Substitutions in a nanobody designed against an AlpA family transcriptional regulator

Target, a bacterial AlpA family transcriptional regulator: MYLEENKTKEDYKRDLSNTKVLRMKELPDVVGAKSSTIYTWIREGKFPAPKKMQRISIWDKDVVENWVAEKLAS

Starting nanobody binder, numbered sequentially along the chain: QVKLQESGGGLVQPGESLTLSCAVSVRDFKFLYMGWYRQAPGKQREMVASIVSGYRTNYLDSVKGRFTVSRDNTKNTVKLQMNSLKPEDTAIYYCNAIRLSGDYGEDYWGQGTQVTVSS

In silico complex, binder last:
């Protein structure tokens, strides 16, 4: 876990280059799909569900990257 | 359908540079997981570089610092800048695209372009 410069409140975080968590605005670039597609996959049970942190959906970066690696290998 | 066409291969001397280009015929290029692979005679094909959207690039350890992958989502192209070329870099270089579904990835391959670095 690490942190950030233009921080906001205590529940906010950080520069993505070193983070272990992702938010939806970062997912399309990591996953290679539109956010709407990723939401559909979540709804269909095909993509990892988010964790909630104070009304913010977050994903573990390692979990997402392992999911991508799994699909790339299949 | 996704169609891939490589260009830019050739014969060079050690220490020289080449830029490979891959033209990709597809509607949703931005979201393809793009990569460059190479295969030398008698060897298995190996991943050289990969890039998705612009978020993350990955490189084979032996090319880090010498090769740079990039993409232009408006021109549907991926490029591999190859600097400080060595005879060990001699291979056929292939452009690869993967389209993810929620269940699997679909692979697409170009026909390859030869890079030869004289020894």
């Amino acid at each position: 876990m690490y942190l950030e410069e233009n921080k906001t409140k205590e529940d906010y975080k950080r520069d993505l280059s070193n983070t272990k968590v992702l938010r939806m605005k970062e997912l399309p670039d990591v996953v290679g799909a539109k956010s709407s597609t990723i939401y559909t996959w979540i709804r269909e049970g095909k993509f990892p569900a988010p964790k909630k942190m104070q009304r913010i959906s977050i994903w573990d970066k390692d979990v997402v990257e392992n999911w991508v690696a799994e699909k790339l290998a299949s | 359908q996704v169609k891939l066409q490589e260009s830019g291969g050739g014969l060079v001397q050690p220490g020289e540079s080449l830029t490979l280009s891959c033209a990709v015929s597809v509607r949703d290029f931005k979201f393809l997981y793009m990569g460059w692979y190479r295969q030398a005679p008698g060897k298995q094909r190996e991943m050289v570089a990969s890039i998705v959207s612009g978020y993350r690039t990955n490189y084979l350890d032996s090319v880090k610092g010498r090769f740079t992958v990039s993409r232009d989502n408006t021109k549907n192209t991926v490029k591999l800048q190859m600097n400080s070329l060595k005879p060990e870099d001699t291979a056929i270089y292939y452009c690869n695209a993967i389209r993810l579904s929620g269940d699997y990835g679909e692979d697409y391959w170009g026909q390859g372009t030869q890079v030869t670095v004289s020894s």

All structures and outcomes described here were predicted by computation, and none was measured experimentally.

Round 1. Val52→Ile, Tyr55→Arg and Leu100→Phe together produced looser predicted binding than the starting design, the first parent. In the parent's CDR2, Val52 grazed target Asp29 and Gly32, while Tyr55 lay against target Asp29 and Val30 and hydrogen-bonded to Lys61. Leu100, in CDR3, packed against target Val31 and Leu72. The variant could not be placed reliably. Crowding by phenylalanine or charge repulsion from target Lys61 was conceivable, but neither was tested alone.

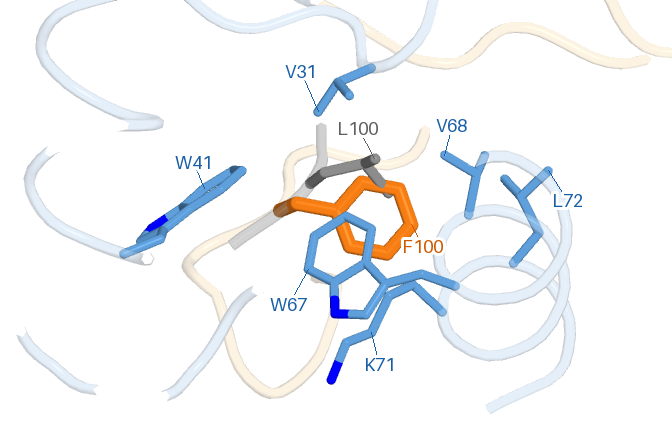
Binder Leu100→Phe near target Val31, Trp67, Val68 and Leu72, with the old side chain in gray, the new one in orange and target residues in blue. These views use one predicted model apiece and draw its polar contacts as dashes; a bond that most other predictions lack is treated as absent in the text.

Round 2. The predicted effect of Tyr55→Phe on binding, judged against the parent, was neutral. Removing the hydroxyl eliminated the hydrogen bond to target Lys61, and the ring no longer rested on Asp29 and Val30. These contacts therefore appeared dispensable, and the parent was retained.

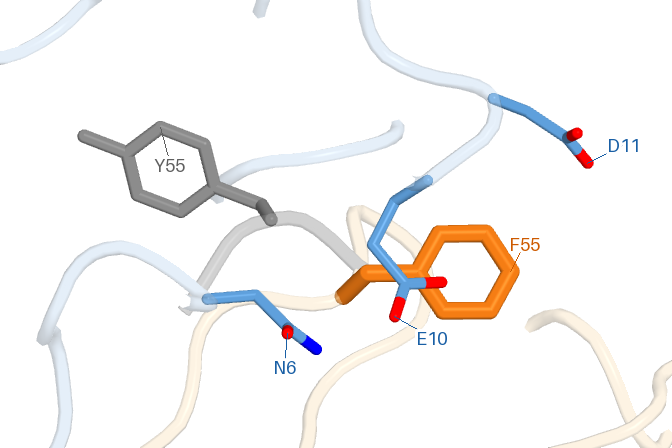
Binder Tyr55→Phe with target Asn6, Glu10 and Asp11, the old binder overlaid on the new pose.

Round 3. When Tyr33→Phe and Ser53→Thr were introduced into the parent, predicted binding improved. In CDR1, Tyr33 had packed only against target Leu72, whereas Phe33 also reached Val31 and Val68, suggesting that a ring without a hydroxyl suited this nonpolar patch. In CDR2, Ser53 had touched and hydrogen-bonded to target Asp29, and Thr53 bonded to that residue's backbone. Elsewhere, binder Leu100 gained packing against target Trp67, and binder Ser101 gained a backbone hydrogen bond to target Trp41. Both substitutions were carried forward, their separate contributions unresolved.

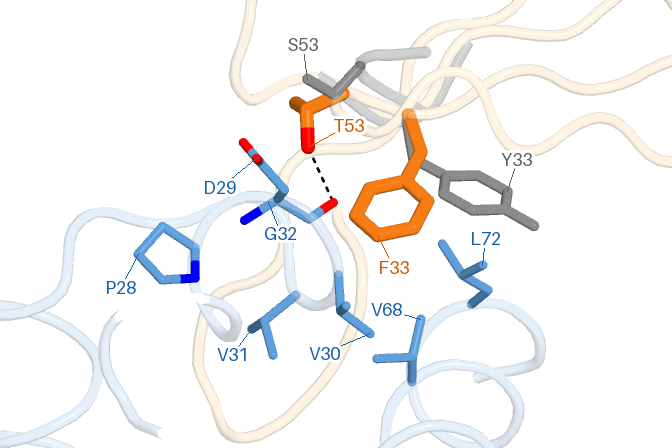
Binder Tyr33→Phe and Ser53→Thr with target Asp29, Val31, Val68 and Leu72, the old binder overlaid on the new pose.

Round 4. The modelled interface with Tyr55→Trp, Ser101→Ile and Gly105→Pro was worse than that of the parent. Tyr55 had by then only brushed target Lys13. In CDR3, Ser101 had made its backbone hydrogen bond to target Trp41, and the Gly105 backbone had bonded to target Lys71 and Ser74. No dependable binding mode emerged. Two substitutions fell where the loop held the target through its main chain, so an altered loop shape was one possible cause.

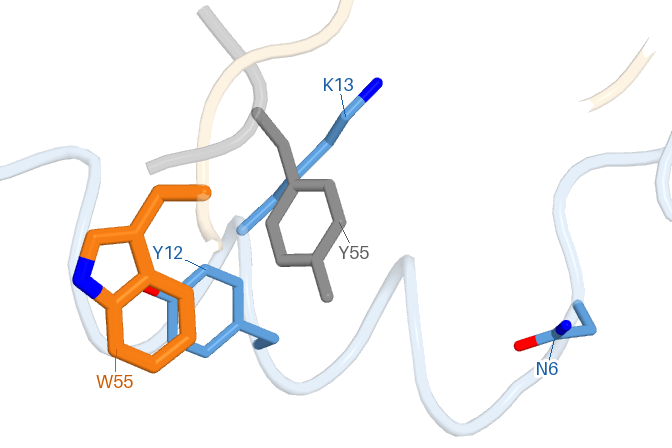
Binder Tyr55→Trp with target Asn6, Tyr12 and Lys13.

Round 5. Ser101→Thr and Tyr104→Arg in CDR3 produced tighter predicted binding than the parent. The contacts did not explain the gain. Thr101 merely grazed target Trp41, where serine had formed a backbone hydrogen bond, and Arg104 touched target Lys71 and Ser74 as lightly as tyrosine had. Backbone hydrogen bonds from binder Gly102 to target Lys71 and from binder Gly105 to target Ser74 were also lost. This variant became the parent.

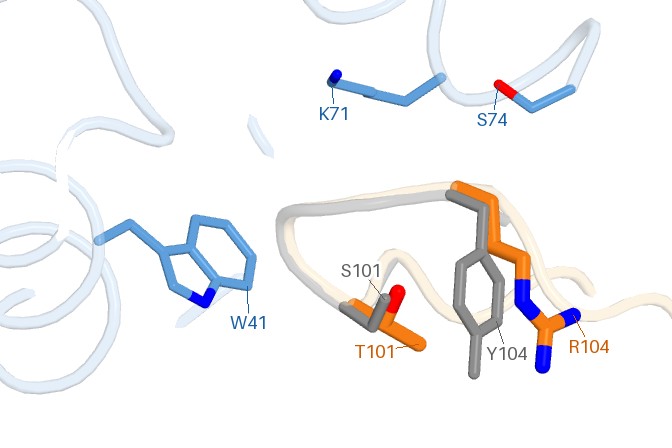
Binder Tyr104→Arg and Ser101→Thr with target Trp41, Lys71 and Ser74.

Round 6. The effect of Phe33→Trp and Asn58→Pro was a large reduction in predicted binding relative to the parent. Phe33 had nestled among target Val31, Gly32, Val68 and Leu72, while Asn58 in CDR2 had made no persistent contact. The variant's position on the target was uncertain. The larger indole may not have fitted the patch, or proline may have distorted the strand at the end of CDR2.

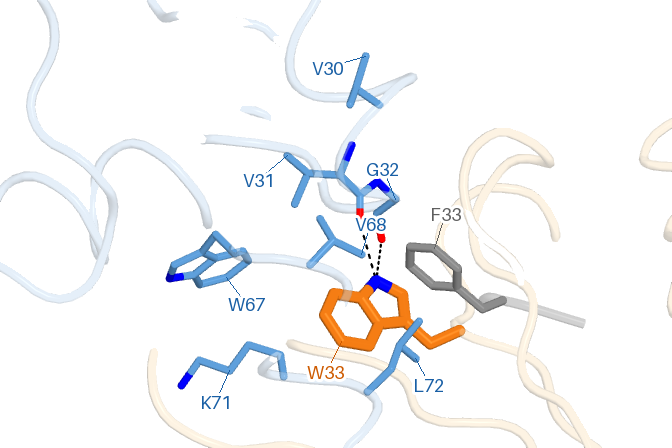
Binder Phe33→Trp with target Val31, Gly32, Val68 and Leu72.

Round 7. When Phe33→Ser, Ile98→Asp and Arg104→Tyr were introduced into the parent, predicted binding was greatly weakened. Phe33 had covered the nonpolar patch, Ile98 in CDR3 had packed against target Leu72, and Arg104 had skimmed target Lys71 and Ser74. No convincing complex was obtained. Replacing both hydrophobic neighbours of target Leu72 with small polar or charged residues probably removed important packing, although the reversion at 104 may have contributed.

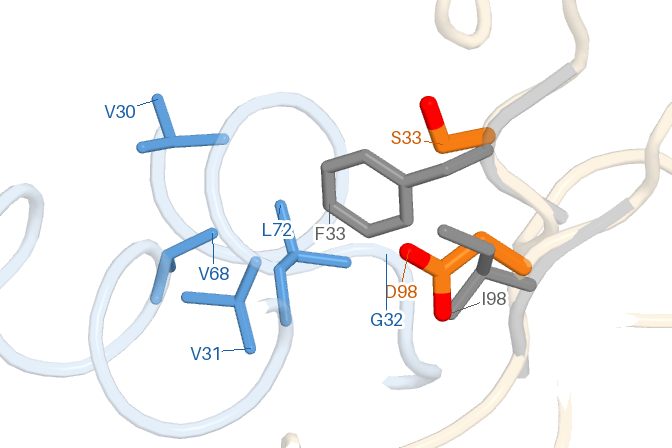
Binder Phe33→Ser and Ile98→Asp with target Val31, Val68 and Leu72, the variant overlaid on the earlier design's pose.

Round 8. The modelled interface with Phe33→Ser, Thr53→Ser and Gly105→Leu was far worse than that of the parent. The variant, which could not be positioned with confidence, lacked the Phe33 ring, altered a residue that only grazed target Asp29, and added bulk where the Gly105 backbone had bonded to that of target Lys71. Serine at 33 was shared with round 7, pointing again to lost hydrophobic packing without isolating it.

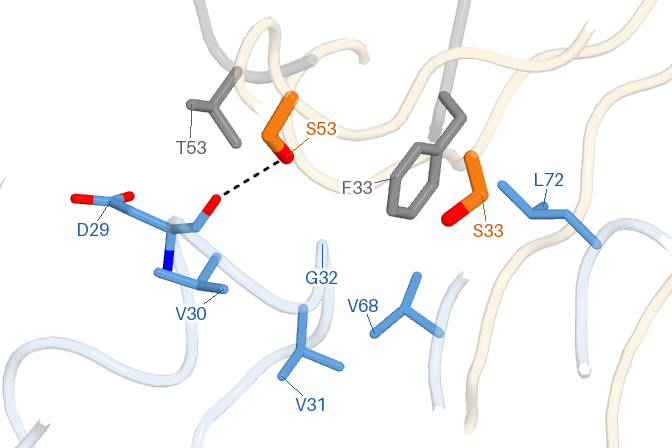
Binder Phe33→Ser and Thr53→Ser with target Asp29, Val31, Val68 and Leu72.

Round 9. Tyr55→Trp alone produced predicted binding equivalent to that of the parent. Neither ring held a lasting contact with the target, consistent with an exposed position that had room for either. This tolerance suggested that the loss in round 4 had owed more to the CDR3 substitutions, although the parent had since changed. The substitution was not retained in this round.

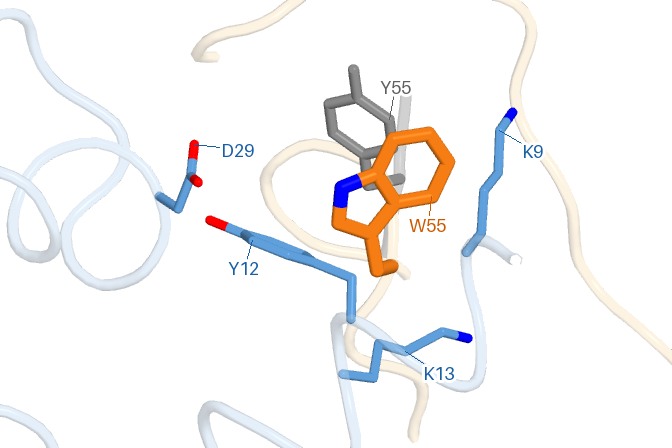
Binder Tyr55→Trp with target Lys9, Tyr12, Lys13 and Asp29.

Round 10. The predicted effect of Thr53→Trp, Asp103→Glu and Arg104→Val, judged against the parent, was a reduction in binding. Trp53 touched target Asp29 as slightly as threonine had. In CDR3, Glu103 preserved the packing and salt bridge of aspartate with target Lys46. Val104 settled against target Ser74, which arginine had only brushed, and binder Gly105 regained its backbone hydrogen bond to that serine. These retained and added contacts left the decline unexplained.

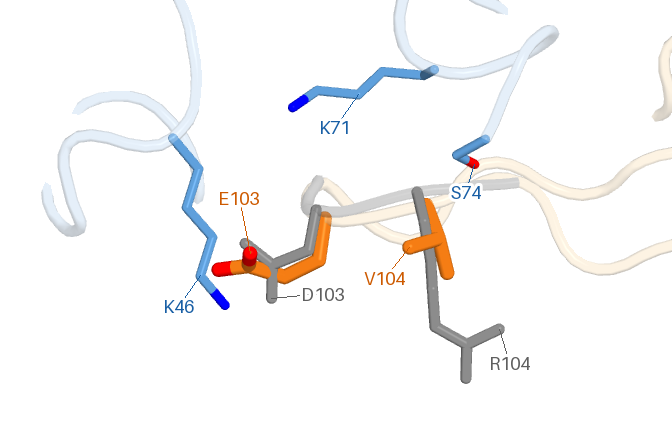
Binder Asp103→Glu and Arg104→Val with target Lys46, Lys71 and Ser74.

Round 11. When Arg56→Tyr and Gly102→Asp were introduced into the parent, predicted binding fell sharply. Arg56 in CDR2 had formed a salt bridge with target Glu65, and Gly102 in CDR3 had lain close to target Trp41, Lys46, Trp67 and Lys71. The variant had no well-defined placement. Tyrosine could not supply the ion pair, and aspartate may have crowded a space suited to glycine. Either could have accounted for the loss.

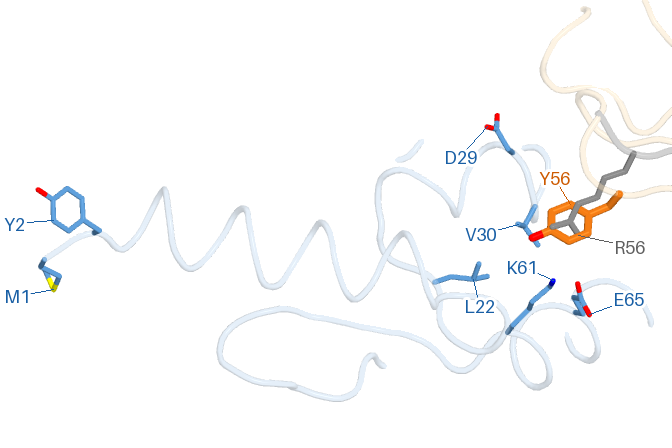
Binder Arg56→Tyr with target Asp29, Val30, Lys61 and Glu65.

Round 12. The modelled interface with Phe31→Val and Asp103→Asn was much poorer than that of the parent. Phe31 in CDR1 had rested on the target loop of Gly32, Ala33 and Lys34, and Asp103 had paired with target Lys46. No reliable arrangement was found for the variant. Valine offered less surface to cover the loop and asparagine lacked the negative charge, so two separate attachments were probably weakened at once.

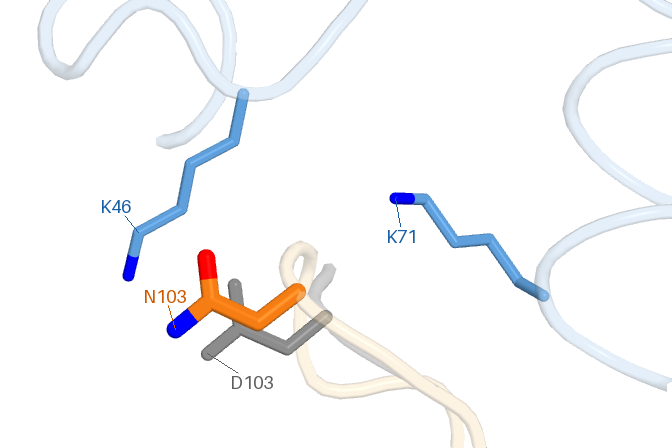
Binder Asp103→Asn with target Lys46 and Lys71.

Round 13. Phe31→Trp and Asn58→Leu produced about the same predicted binding as the parent. Trp31 kept the contacts with target Gly32, Ala33 and Lys34 and extended to Pro28, suggesting that this loop could accommodate a larger aromatic ring. Leu58, like asparagine, did not engage the target. Binder Gly105 recovered its backbone hydrogen bond to target Ser74, but the additions brought no net advantage and the parent was kept.

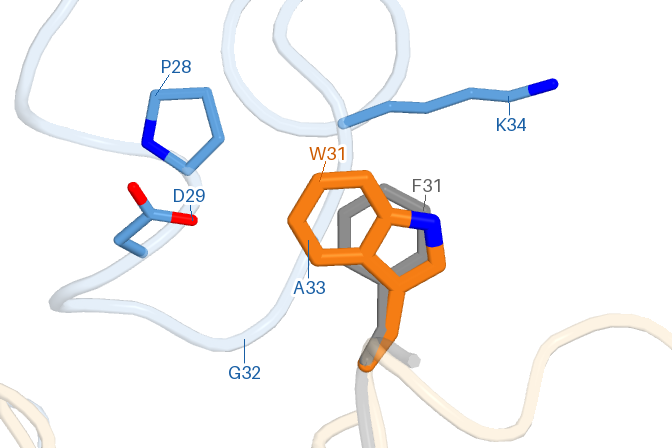
Binder Phe31→Trp with target Pro28, Gly32, Ala33 and Lys34.

Round 14. The predicted effect of Asp107→His on binding, judged against the parent, was an improvement. Asp107 in CDR3 had made no stable contact, and His107 only grazed target Leu72. So light a contact hardly explained the gain, although removing a negative charge near the hydrophobic patch may have helped. The substitution was carried forward.

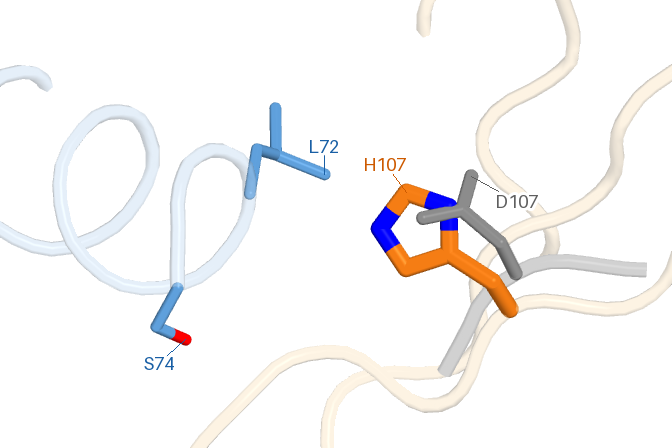
Binder Asp107→His with target Leu72 and Ser74.

Round 15. When Gly54→Arg, Tyr55→Trp and Asn58→Val were introduced into the parent's CDR2, predicted binding improved. Gly54 had brushed target Asp29, and Arg54 lightly touched both Asp29 and Leu16, without a salt bridge. Trp55 packed against target Leu16 and Val30, whereas Tyr55 had lacked a consistent partner. Position 58 remained out of contact. Because tryptophan alone had been neutral in round 9, its new hydrophobic packing probably depended on the accompanying substitutions or on His107. All three substitutions entered the parent.

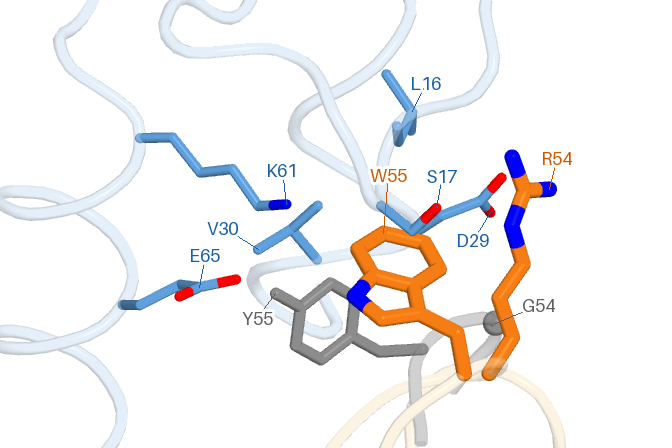
Binder Tyr55→Trp and Gly54→Arg with target Leu16, Asp29 and Val30.

Round 16. The modelled interface with Lys30→Asn, Arg104→Asp and Gly105→Pro was about equal to that of the parent. Binder position 30 in CDR1 made no steady contact either way, and Asp104 gave up arginine's light touch on target Lys71 and Ser74. Proline, which lacks an amide hydrogen, only brushed those residues, where glycine had formed backbone hydrogen bonds. Binder Phe33 lost target Gly32, but binder Val52 and Thr53 gained packing against target Leu72 and Glu65, respectively, perhaps compensating. The parent was retained.

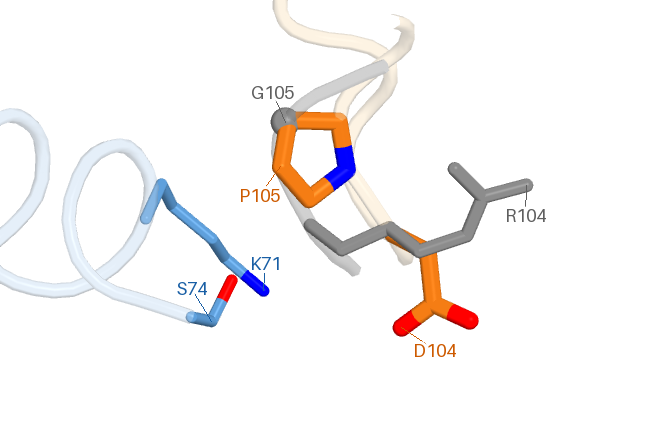
Binder Gly105→Pro and Arg104→Asp with target Lys71 and Ser74.

Round 17. Thr101→Ile and Arg104→Asp produced looser predicted binding than the parent. Thr101 had by then formed a backbone hydrogen bond to target Trp41, and Arg104 had grazed Lys71 and Ser74. Neither replacement held a contact. Binder Val52 gained packing against target Val68, Ala69 and Leu72, but binder Phe31 lost target Pro28, binder Leu100 lost target Leu72, and the salt bridge from binder Asp103 to target Lys46 broke. Since Asp104 had been tolerated in round 16, albeit with different partners, isoleucine seemed the likelier cause, possibly by displacing CDR3.

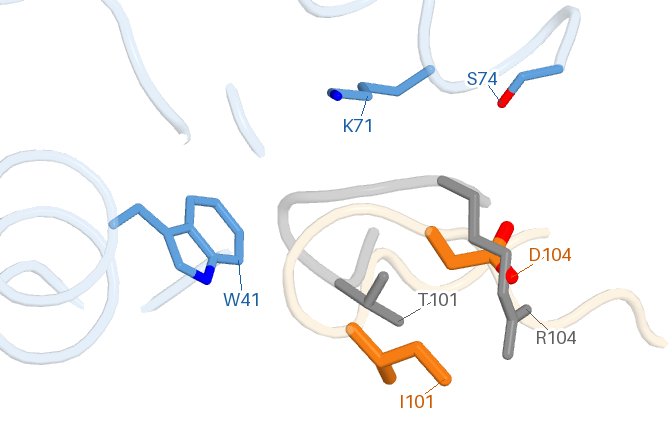
Binder Arg104→Asp and Thr101→Ile with target Trp41, Lys71 and Ser74.

The best design was that of round 15, which had a confidently modelled interface and was predicted to bind far better than the starting nanobody. It carried Tyr33→Phe, Ser53→Thr, Gly54→Arg, Tyr55→Trp, Asn58→Val, Ser101→Thr, Tyr104→Arg and Asp107→His.

Final sequence: QVKLQESGGGLVQPGESLTLSCAVSVRDFKFLFMGWYRQAPGKQREMVASIVTRWRTVYLDSVKGRFTVSRDNTKNTVKLQMNSLKPEDTAIYYCNAIRLTGDRGEHYWGQGTQVTVSS

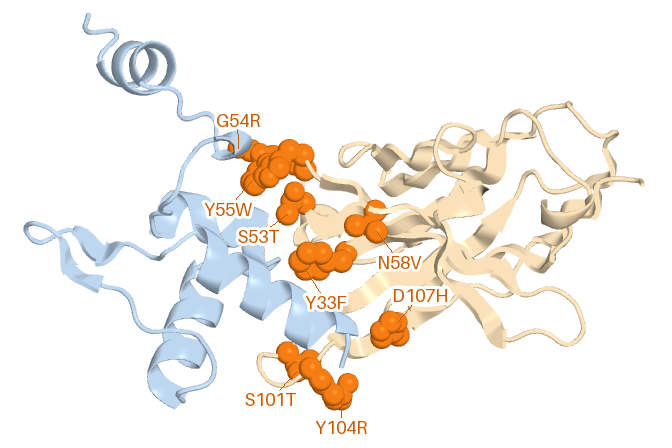
The whole final complex, with the target in pale blue, the binder in pale orange and side chains that differ from the start as orange spheres.

Overall, the predictions favored hydrophobic coverage of the target surface formed by Val31, Trp67, Val68 and Leu72, supplied by binder Phe33, Ile98 and Leu100. They also favored an aromatic ring at binder position 31 over the target stretch from Pro28 to Lys34 and, with Arg54 and Val58 present, tryptophan at 55 against target Leu16 and Val30. On the polar side, the preferred CDR3 had a small hydroxyl-bearing residue at 101 for backbone bonding to target Trp41, glycine at 102, and an acidic residue at 103 facing target Lys46. Binder Gly105 bonded to target Lys71 and Ser74, though proline was tolerated there in one combination. His107 was favored over aspartate for reasons that remained unclear.

The predictions disfavored variants with serine or tryptophan at binder position 33, aspartate at 98 or 102, phenylalanine at 100, isoleucine at 101, valine at 31 or an uncharged residue at 103. The same held for tyrosine in place of Arg56, although that arginine's salt bridge was not among the final contacts. Each of these was tested only alongside other substitutions, so the evidence applied most firmly to the combinations.